The target was a probable molybdenum cofactor guanylyltransferase from an Anaerolineae bacterium.

Target sequence: MPDVSCAVLAGGASSRFGRDKALVQLGGQTLIQRVVERLGKVSDDVLIVGNRLERFAGMEVRLVEDMVQGAGALGGVYTAVQACRHRRVLCVACDMPFLDLNLIRYMFLISPGYDVVMPYVRGEAEPLHAIYSKTCAAAIKAALDAGERRIISFLGQVRVRDVREDEIRILDPNLRSFFNLNVPGDLARMEAILEEQKAEA

Starting nanobody, numbered sequentially: QVQLVESGGGLVQSGDSLRLSCTASGRLSRMTIVGWYRQAPGKRRELVADIDDSGSTEYADSVKGRFTISRDNTKDTVYLQMNSLKPEDTAVYYCNANDSRIGEEYWGKGTQVTVSS

This is the structural model for those sequences.
């Protein structure tokens, strides 16, 4: 798609498996490799935002260090908004290997007129699979200056397009876009999805 | 810091045209996105049109084909050409500028546009 940016947020240090989530292997690739490759199919401006960027040396993608120390996911979004080439950036977590490209395209298609495009799945916002415009920068900075760390803290100050679950399921009926690595069994479930996808090819 | 001053508002008839201007006290070329918002009585402020530093524009659906935004960085001015005005375009129109590189946002004080039937 022309004029869209994508950022993979990789600013966390801890891992549920005693390892860095970004570097967990799935089918012979790290999770972050899979995410970056997928995003490369929809955008000419893919960046990784985070810390310890030497972990990602050799990847053909822009590496951008977090601008605000200790600011959590909100700081990562702020850095992505400032560093991205285009006016809007999709921010995703580094542990979401099954992003649905048609859902991403739909989210960008409906983004004009809004500062944020925010999916809701099972009544919960998905701020680490959401589009942020550069017009958010002042609201994000104000929230960071006030000590906020949660992305949802600034949404009352900007124009938000909620993407309802029924809209999402038209394009991603199994909600695989939002499957990330949280608990010990998640990797096995990811491996099963990958095997299913290989059998369908 | 940066002051935005709107001009060109007024009272006009349905079908008329108006051109709004917004002049920045600082360098408009620093601004990542500049644009116009409007607020009618009892309504929330809404985007009318904006233009980014690459020249890409966006318009509210209600004004597409009737309004045109442009910027002239040599005069530090952003314009809104409003054609085929309707009574529902009646609002205070505010100039807005974003310097997303430093997280700063500036608003003008607004100019009234009133469109009589």
């Amino acid at each position: 798609m022309p004029d869209v940016s994508c950022a993979v947020l990789a600013g966390g240090a801890s891992s549920r498996f005693g390892r860095d989530k970004a570097l967990v292997q799935l089918g012979g690739q790290t999770l972050i490799q899979r995410v970056v490759e997928r995003l490369g199919k929809v955008s000419d401006d893919v960046l990784i935002v985070g810390n310890r960027l030497e972990r990602f040396a050799g990847m053909e993608v822009r590496l951008v260090e977090d601008m605000v120390q200790g600011a959590g996911a909100l700081g990562g979004v702020y850095t992505a908004v400032q560093a991205c080439r285009h006016r809007r950036v999709l921010c995703v977590a580094c542990d979401m290997p099954f992003l649905d490209l048609n859902l991403i395209r739909y989210m960008f298609l409906i983004s004009p007129g809004y500062d944020v495009v925010m999916p809701y799945v099972r009544g919960e916002a998905e701020p680490l699979h959401a589009i942020y415009s550069k017009t958010c920068a002042a609201a994000i900075k104000a929230a960071l200056d006030a000590g906020e760390r949660r992305i949802i803290s600034f949404l009352g100050q900007v124009r938000v397009r909620d993407v309802r679950e029924d809209e999402i399921r038209i394009l991603d009926p199994n909600l695989r876009s939002f499957f990330n690595l949280n608990v010990p069994g998640d990797l096995a479930r990811m491996e099963a999805i990958l095997e299913e996808q290989k059998a369908e090819a | 810091q940066v002051q935005l001053v709107e001009s060109g508002g007024g009272l006009v008839q349905s079908g008329d045209s108006l051109r709004l201007s917004c002049t920045a006290s600082g360098r408009l070329s620093r601004m990542t996105i500049v644009g116009w918002y409007r607020q009618a009585p009892g309504k929330r402020r809404e985007l009318v049109a904006d233009i980014d530093d690459s020249g890409s524009t966006e318009y509210a659906d209600s004004v597409k084909g009737r309004f045109t935004i442009s910027r002239d960085n040599t005069k530090d001015t952003v314009y809104l050409q409003m054609n085929s005005l309707k009574p529902e375009d009646t609002a205070v129109y505010y100039c807005n500028a974003n310097d997303s590189r430093i997280g700063e946002e500036y608003w003008g004080k607004g100019t009234q546009v009133t469109v009589s039937s």

Every structure and binding outcome described here was predicted by computer rather than measured.

## S100T and I102V

The prediction for S100T with I102V, both in the nanobody's CDR3, was a large loss. S100 had rested against target K134, while I102 only grazed target Y78, Q82 and K141. The variant had no reliable binding pose, leaving these modest substitutions' effect unexplained. The starting nanobody remained the working design.

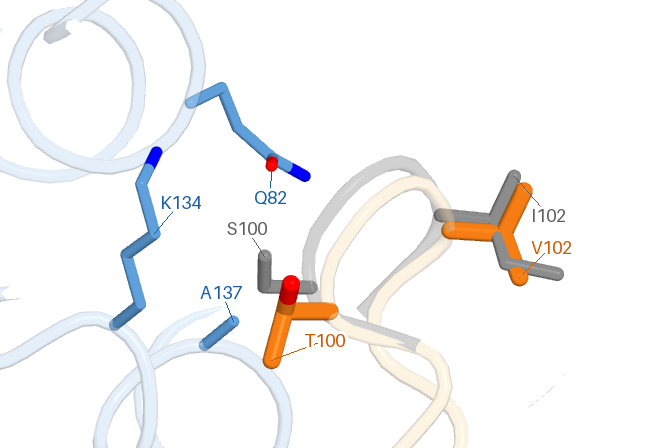
S100T and I102V near target Q82, K134 and A137, with old side chains gray, new ones orange and target residues blue. These views use one predicted model apiece and draw its polar contacts as dashes; a bond that most other predictions lack is treated as absent in the text.

## D50N and E58L

Under D50N and E58L, the modelled interface became far weaker. Both CDR2 acids had formed salt bridges with target R87, and E58 also paired with target R88. Asparagine and leucine carry no charge, which may explain why the variant could not be placed confidently. It was dropped.

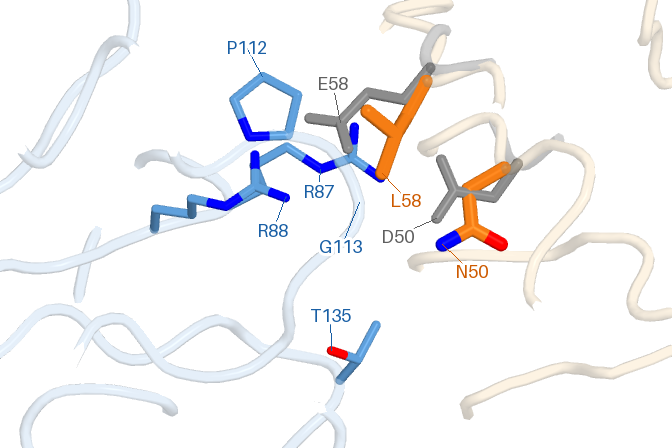
D50N and E58L on the earlier pose, near target R87, R88 and P112.

## R30S and I33V

Predicted binding improved after the CDR1 edits R30S and I33V. Position 30 had no consistent contact either way. I33 had packed against target R87 and T135, and the shorter valine kept only T135. Elsewhere, binder Y37 and L47 gained packing against target R159, and E58 hydrogen-bonded to the backbone of target G113. Less bulk or less positive charge may have helped the nanobody settle. Both edits entered the working design.

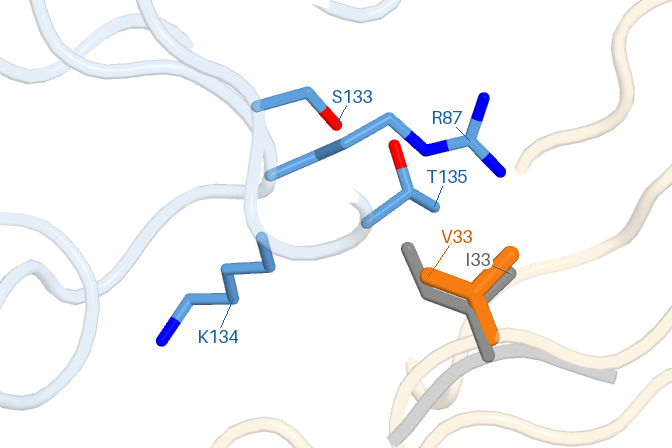
I33V beside target R87, K134 and T135.

## T32N and D53S

Modelled engagement of the target waned sharply with T32N in CDR1 and D53S in CDR2. Neither original residue touched the target consistently in the working design, so contacts did not explain the loss of a dependable pose. Neither edit was kept.

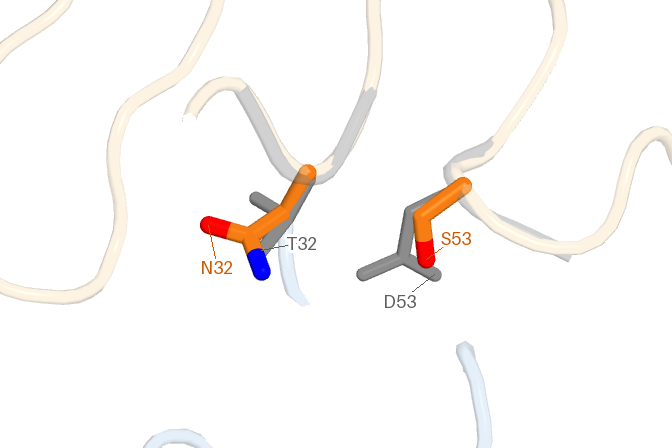
T32N and D53S on the earlier pose, with no target residue close enough to draw.

## D50K and R101K

The D50K and R101K variant was predicted to bind far worse. Lysine at 50 replaced the salt-bridge partner of target R87 with a like charge, a plausible source of repulsion. R101, in CDR3, had bonded to target Q82 through a backbone hydrogen bond, which lysine could in principle preserve. No convincing pose emerged, and the working design stood.

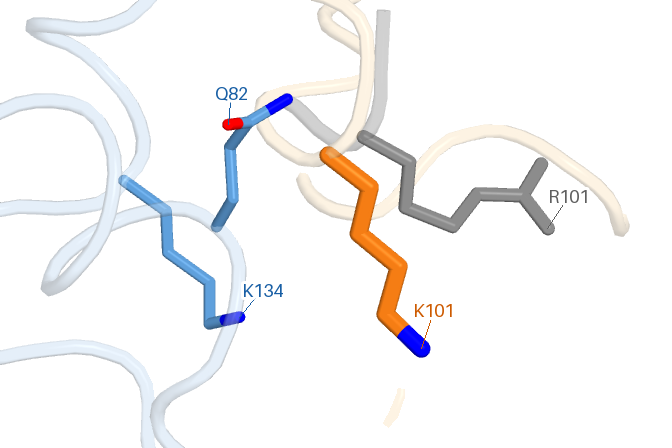
R101K on the earlier pose, near target Q82 and K134.

## D50V and E58G

The computed verdict on D50V with E58G was a large loss. Valine could not replace D50's salt bridge to target R87. Glycine removed the side chain that had reached target R87, R88, P112 and G113. With both acids gone, the pose again became uncertain, and the pair was discarded.

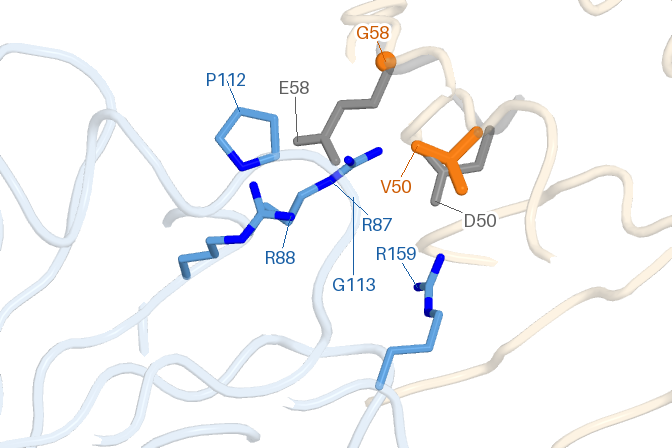
D50V and E58G on the earlier pose, near target R87, R88 and G113.

## D52T and R101F

Under D52T in CDR2 and R101F in CDR3, the predicted interface became stronger. T52 packed against target R87 in place of a salt bridge, and F101 kept the backbone hydrogen bond to target Q82. Binder S56 gained hydrogen bonds to target R87. Meanwhile, E58 lost its salt bridge to that arginine and its bond to target G113, and L47 left target R159.

Apparently not every acid around target R87 was needed, though neither edit could be credited alone. This became the working design.

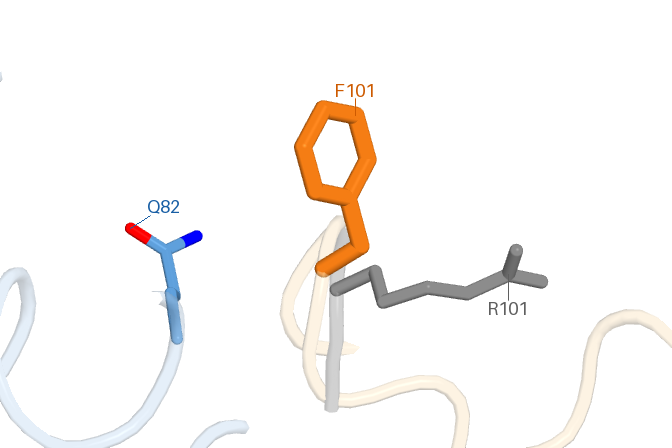
R101F beside target Q82.

## S56Q and E104F

Predicted binding fell steeply after S56Q in CDR2 and E104F in CDR3. The longer glutamine gave up serine's hydrogen bonds to target R87, instead bonding to and packing against target D3. E104 had brushed target A138 and K141, while phenylalanine brushed only A138. Binder E58 regained its salt bridge with target R87, evidently too little compensation. Both edits were left behind.

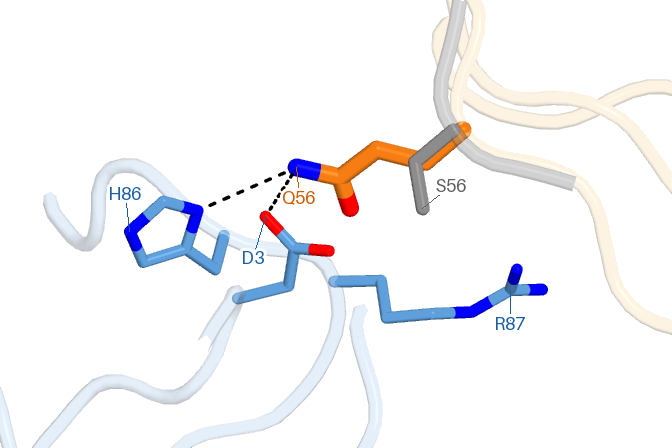
S56Q with target D3, H86 and R87.

## T57D and E58W

Computed engagement dropped sharply with the CDR2 edits T57D and E58W. T57 had only skimmed target R87, but E58 had packed against target R87 and P112 and paired with R88. Bulky, neutral tryptophan could not supply that salt bridge, and an acid next door did not rescue the pose. The working design was unchanged.

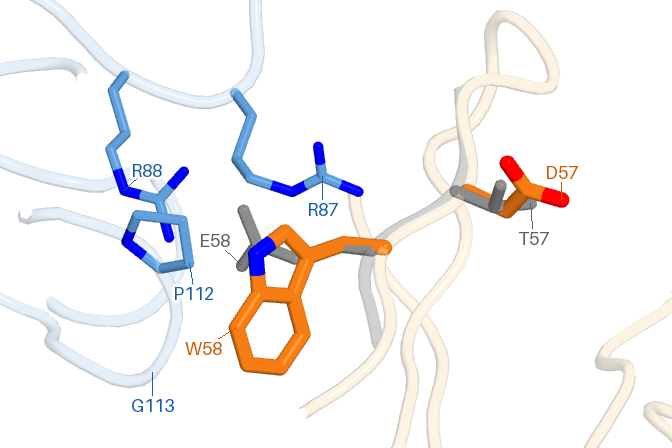
T57D and E58W on the earlier pose, near target R87, R88 and P112.

## S56Y and G103R

The S56Y and G103R variant was expected to bind much worse. S56 had hydrogen-bonded to target R87, while G103 in CDR3 lay lightly against target Y78, A137, A138 and K141, all in helices. Either large replacement might have crowded its site. With no trustworthy pose, the variant was set aside.

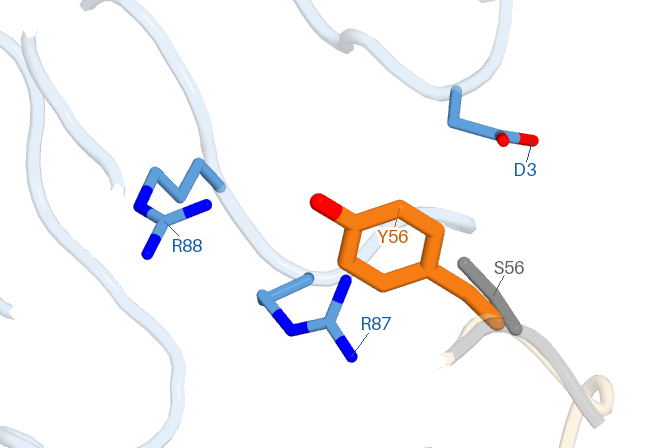
S56Y on the earlier pose, near target D3, R87 and R88.

## T57S and G103F

The prediction for T57S with G103F was a heavy loss. Serine merely removed a methyl group from a residue at the edge of target R87. Phenylalanine added a whole ring facing target A137 and A138, making it the likelier culprit, though no firm pose was available to confirm this. Neither edit stayed.

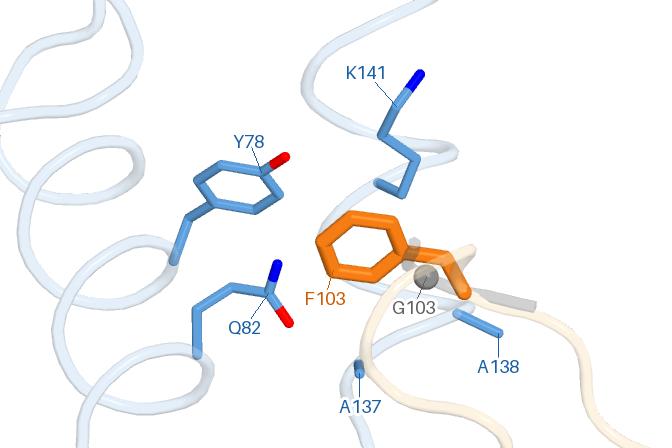
G103F among target Y78, A137, A138 and K141.

## E58S and G103V

Under E58S and G103V, the modelled interface weakened greatly. Serine lacked the charge and reach that had paired E58 with target R88. Valine added a branched side chain by target A138 and restricted a flexible backbone position. The pose became unreliable, and the variant was dropped.

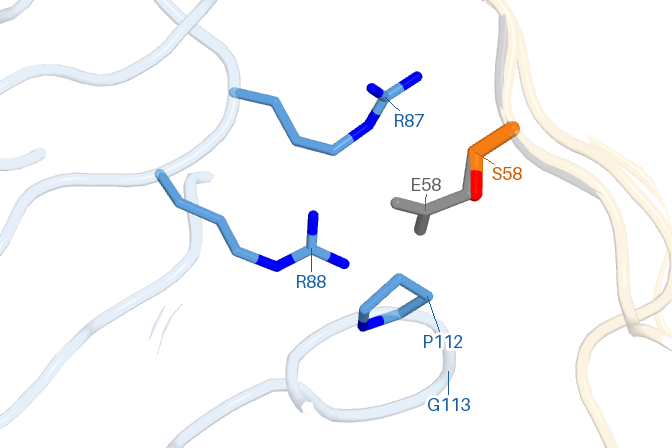
E58S on the earlier pose, near target R87, R88 and P112.

## E58D and G103N

Predicted binding was greatly reduced after E58D and G103N, which were not retained. Aspartate preserved the charge but is a carbon shorter, so it may have fallen short of target R88. Asparagine at 103, facing target A138 and K141, could equally explain the lack of a settled pose.

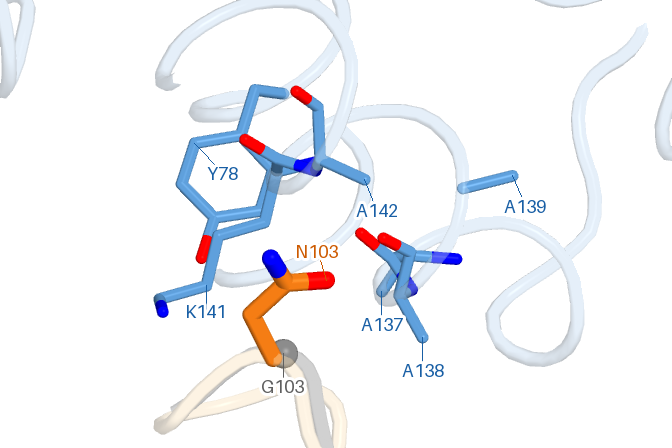
G103N on the earlier pose, near target Y78, A138 and K141.

## V33R and I51N

Modelled engagement waned severely with V33R in CDR1 and I51N in CDR2. V33 had packed against target T135, and arginine brought bulk and positive charge near target R87 and K134. I51 had scarcely met the target, but this position usually supports the nanobody's core, which asparagine would suit poorly. No credible pose resulted, and the working design held.

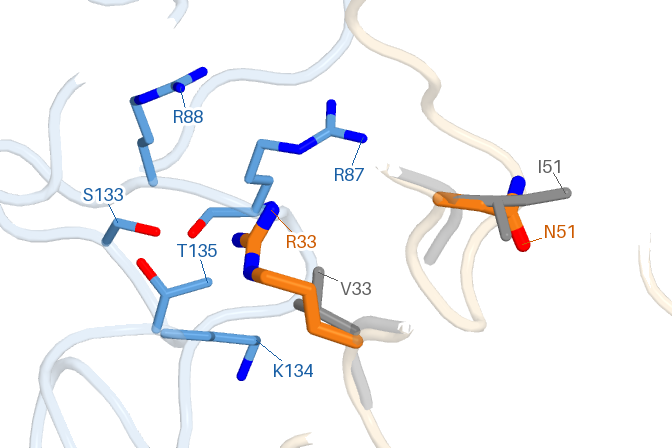
V33R and I51N on the earlier pose, near target R87, K134 and T135.

## S100R and G103R

The S100R and G103R variant was predicted to bind far worse. S100 had made a backbone hydrogen bond to target Q82 and packed against K134, and G103 had grazed target K141. Long, positive side chains near those lysines may have caused both crowding and repulsion. The variant lacked a dependable pose and was discarded.

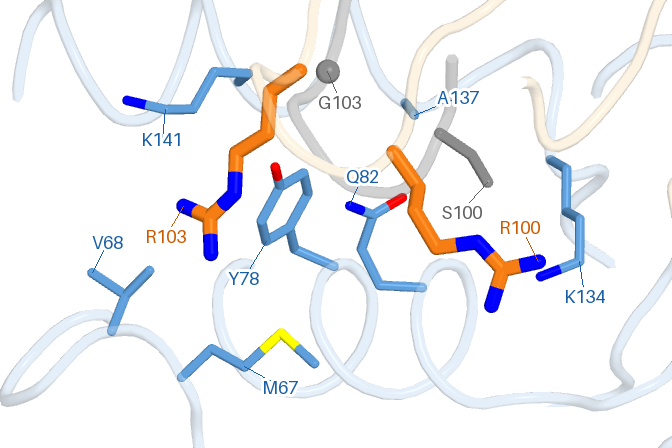
S100R and G103R near target Q82, K134 and K141.

## T52L and S56D

The computed verdict on T52L with S56D was a gain. Leucine kept the packing against target R87 and also reached target K134, plausibly using the hydrocarbon stems of those side chains. D56 retained the backbone hydrogen bond to target R87 and formed a salt bridge with it.

The pose shifted. Binder E58 bonded to the backbone of target G113 again, S100 made a backbone hydrogen bond to target Y78, and N98 moved from target T135 to A138. Binder Y37 lost its contacts with target R159. Both edits joined the working design.

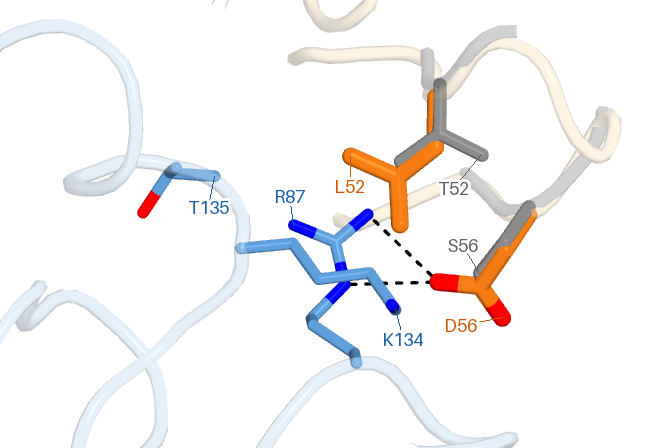
T52L and S56D near target R87, K134 and T135, with the old binder laid onto the new pose.

## D50N and L52M

Under D50N and L52M, the predicted interface became far weaker. Asparagine removed the charge that paired D50 with target R87, and flexible methionine replaced the leucine lying against target R87 and K134. Even with D56 present, no secure pose was found, so the working design stayed as it was.

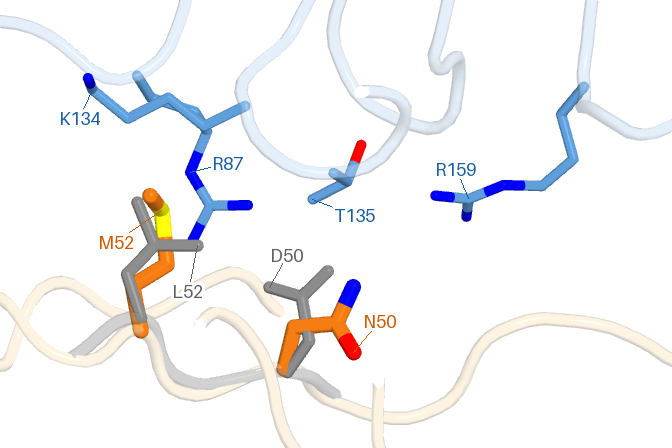
D50N and L52M on the earlier pose, near target R87, K134 and T135.

## What the predictions favor

The best design carried R30S, I33V, D52L, S56D and R101F. It had a confidently modelled interface and was predicted to bind far better than the starting nanobody.

Final sequence: QVQLVESGGGLVQSGDSLRLSCTASGRLSSMTVVGWYRQAPGKRRELVADILDSGDTEYADSVKGRFTISRDNTKDTVYLQMNSLKPEDTAVYYCNANDSFIGEEYWGKGTQVTVSS

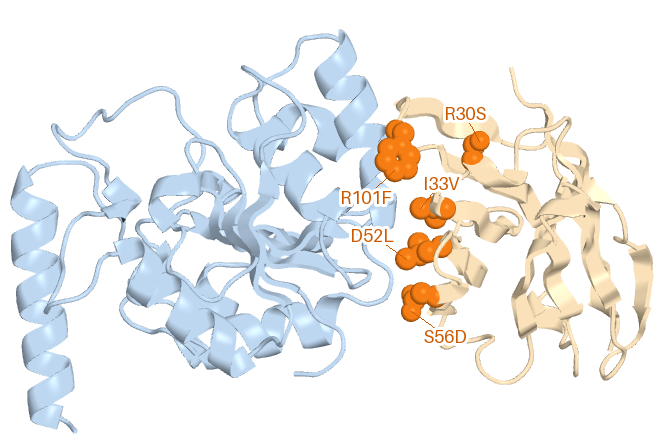
The final complex, with the target pale blue, the binder pale orange and side chains changed from the start as orange spheres.

The predictions favor a CDR2 that surrounds target R87, a loop residue, with both charge and packing: aspartates at binder positions 50 and 56, and leucine at 52. They also favor glutamate at 58, which reached target R88 on its strand and the loop residues P112 and G113.

Against the target's helices, the favored side chains were compact. Binder V33 packed on target T135, N98 on A138, and S100 on A137 and A138 while hydrogen-bonding to Y78 and Q82. In the framework, binder L47 rested against target R159. Position 101 accepted phenylalanine, with a backbone bond that needed no arginine.

The predictions argue against replacing binder D50, E58 or G103, putting glutamine or tyrosine at 56, or adding positive charge near the target's arginines and lysines. Because edits always came in pairs, these preferences are inferences, best supported where several different replacements fared alike.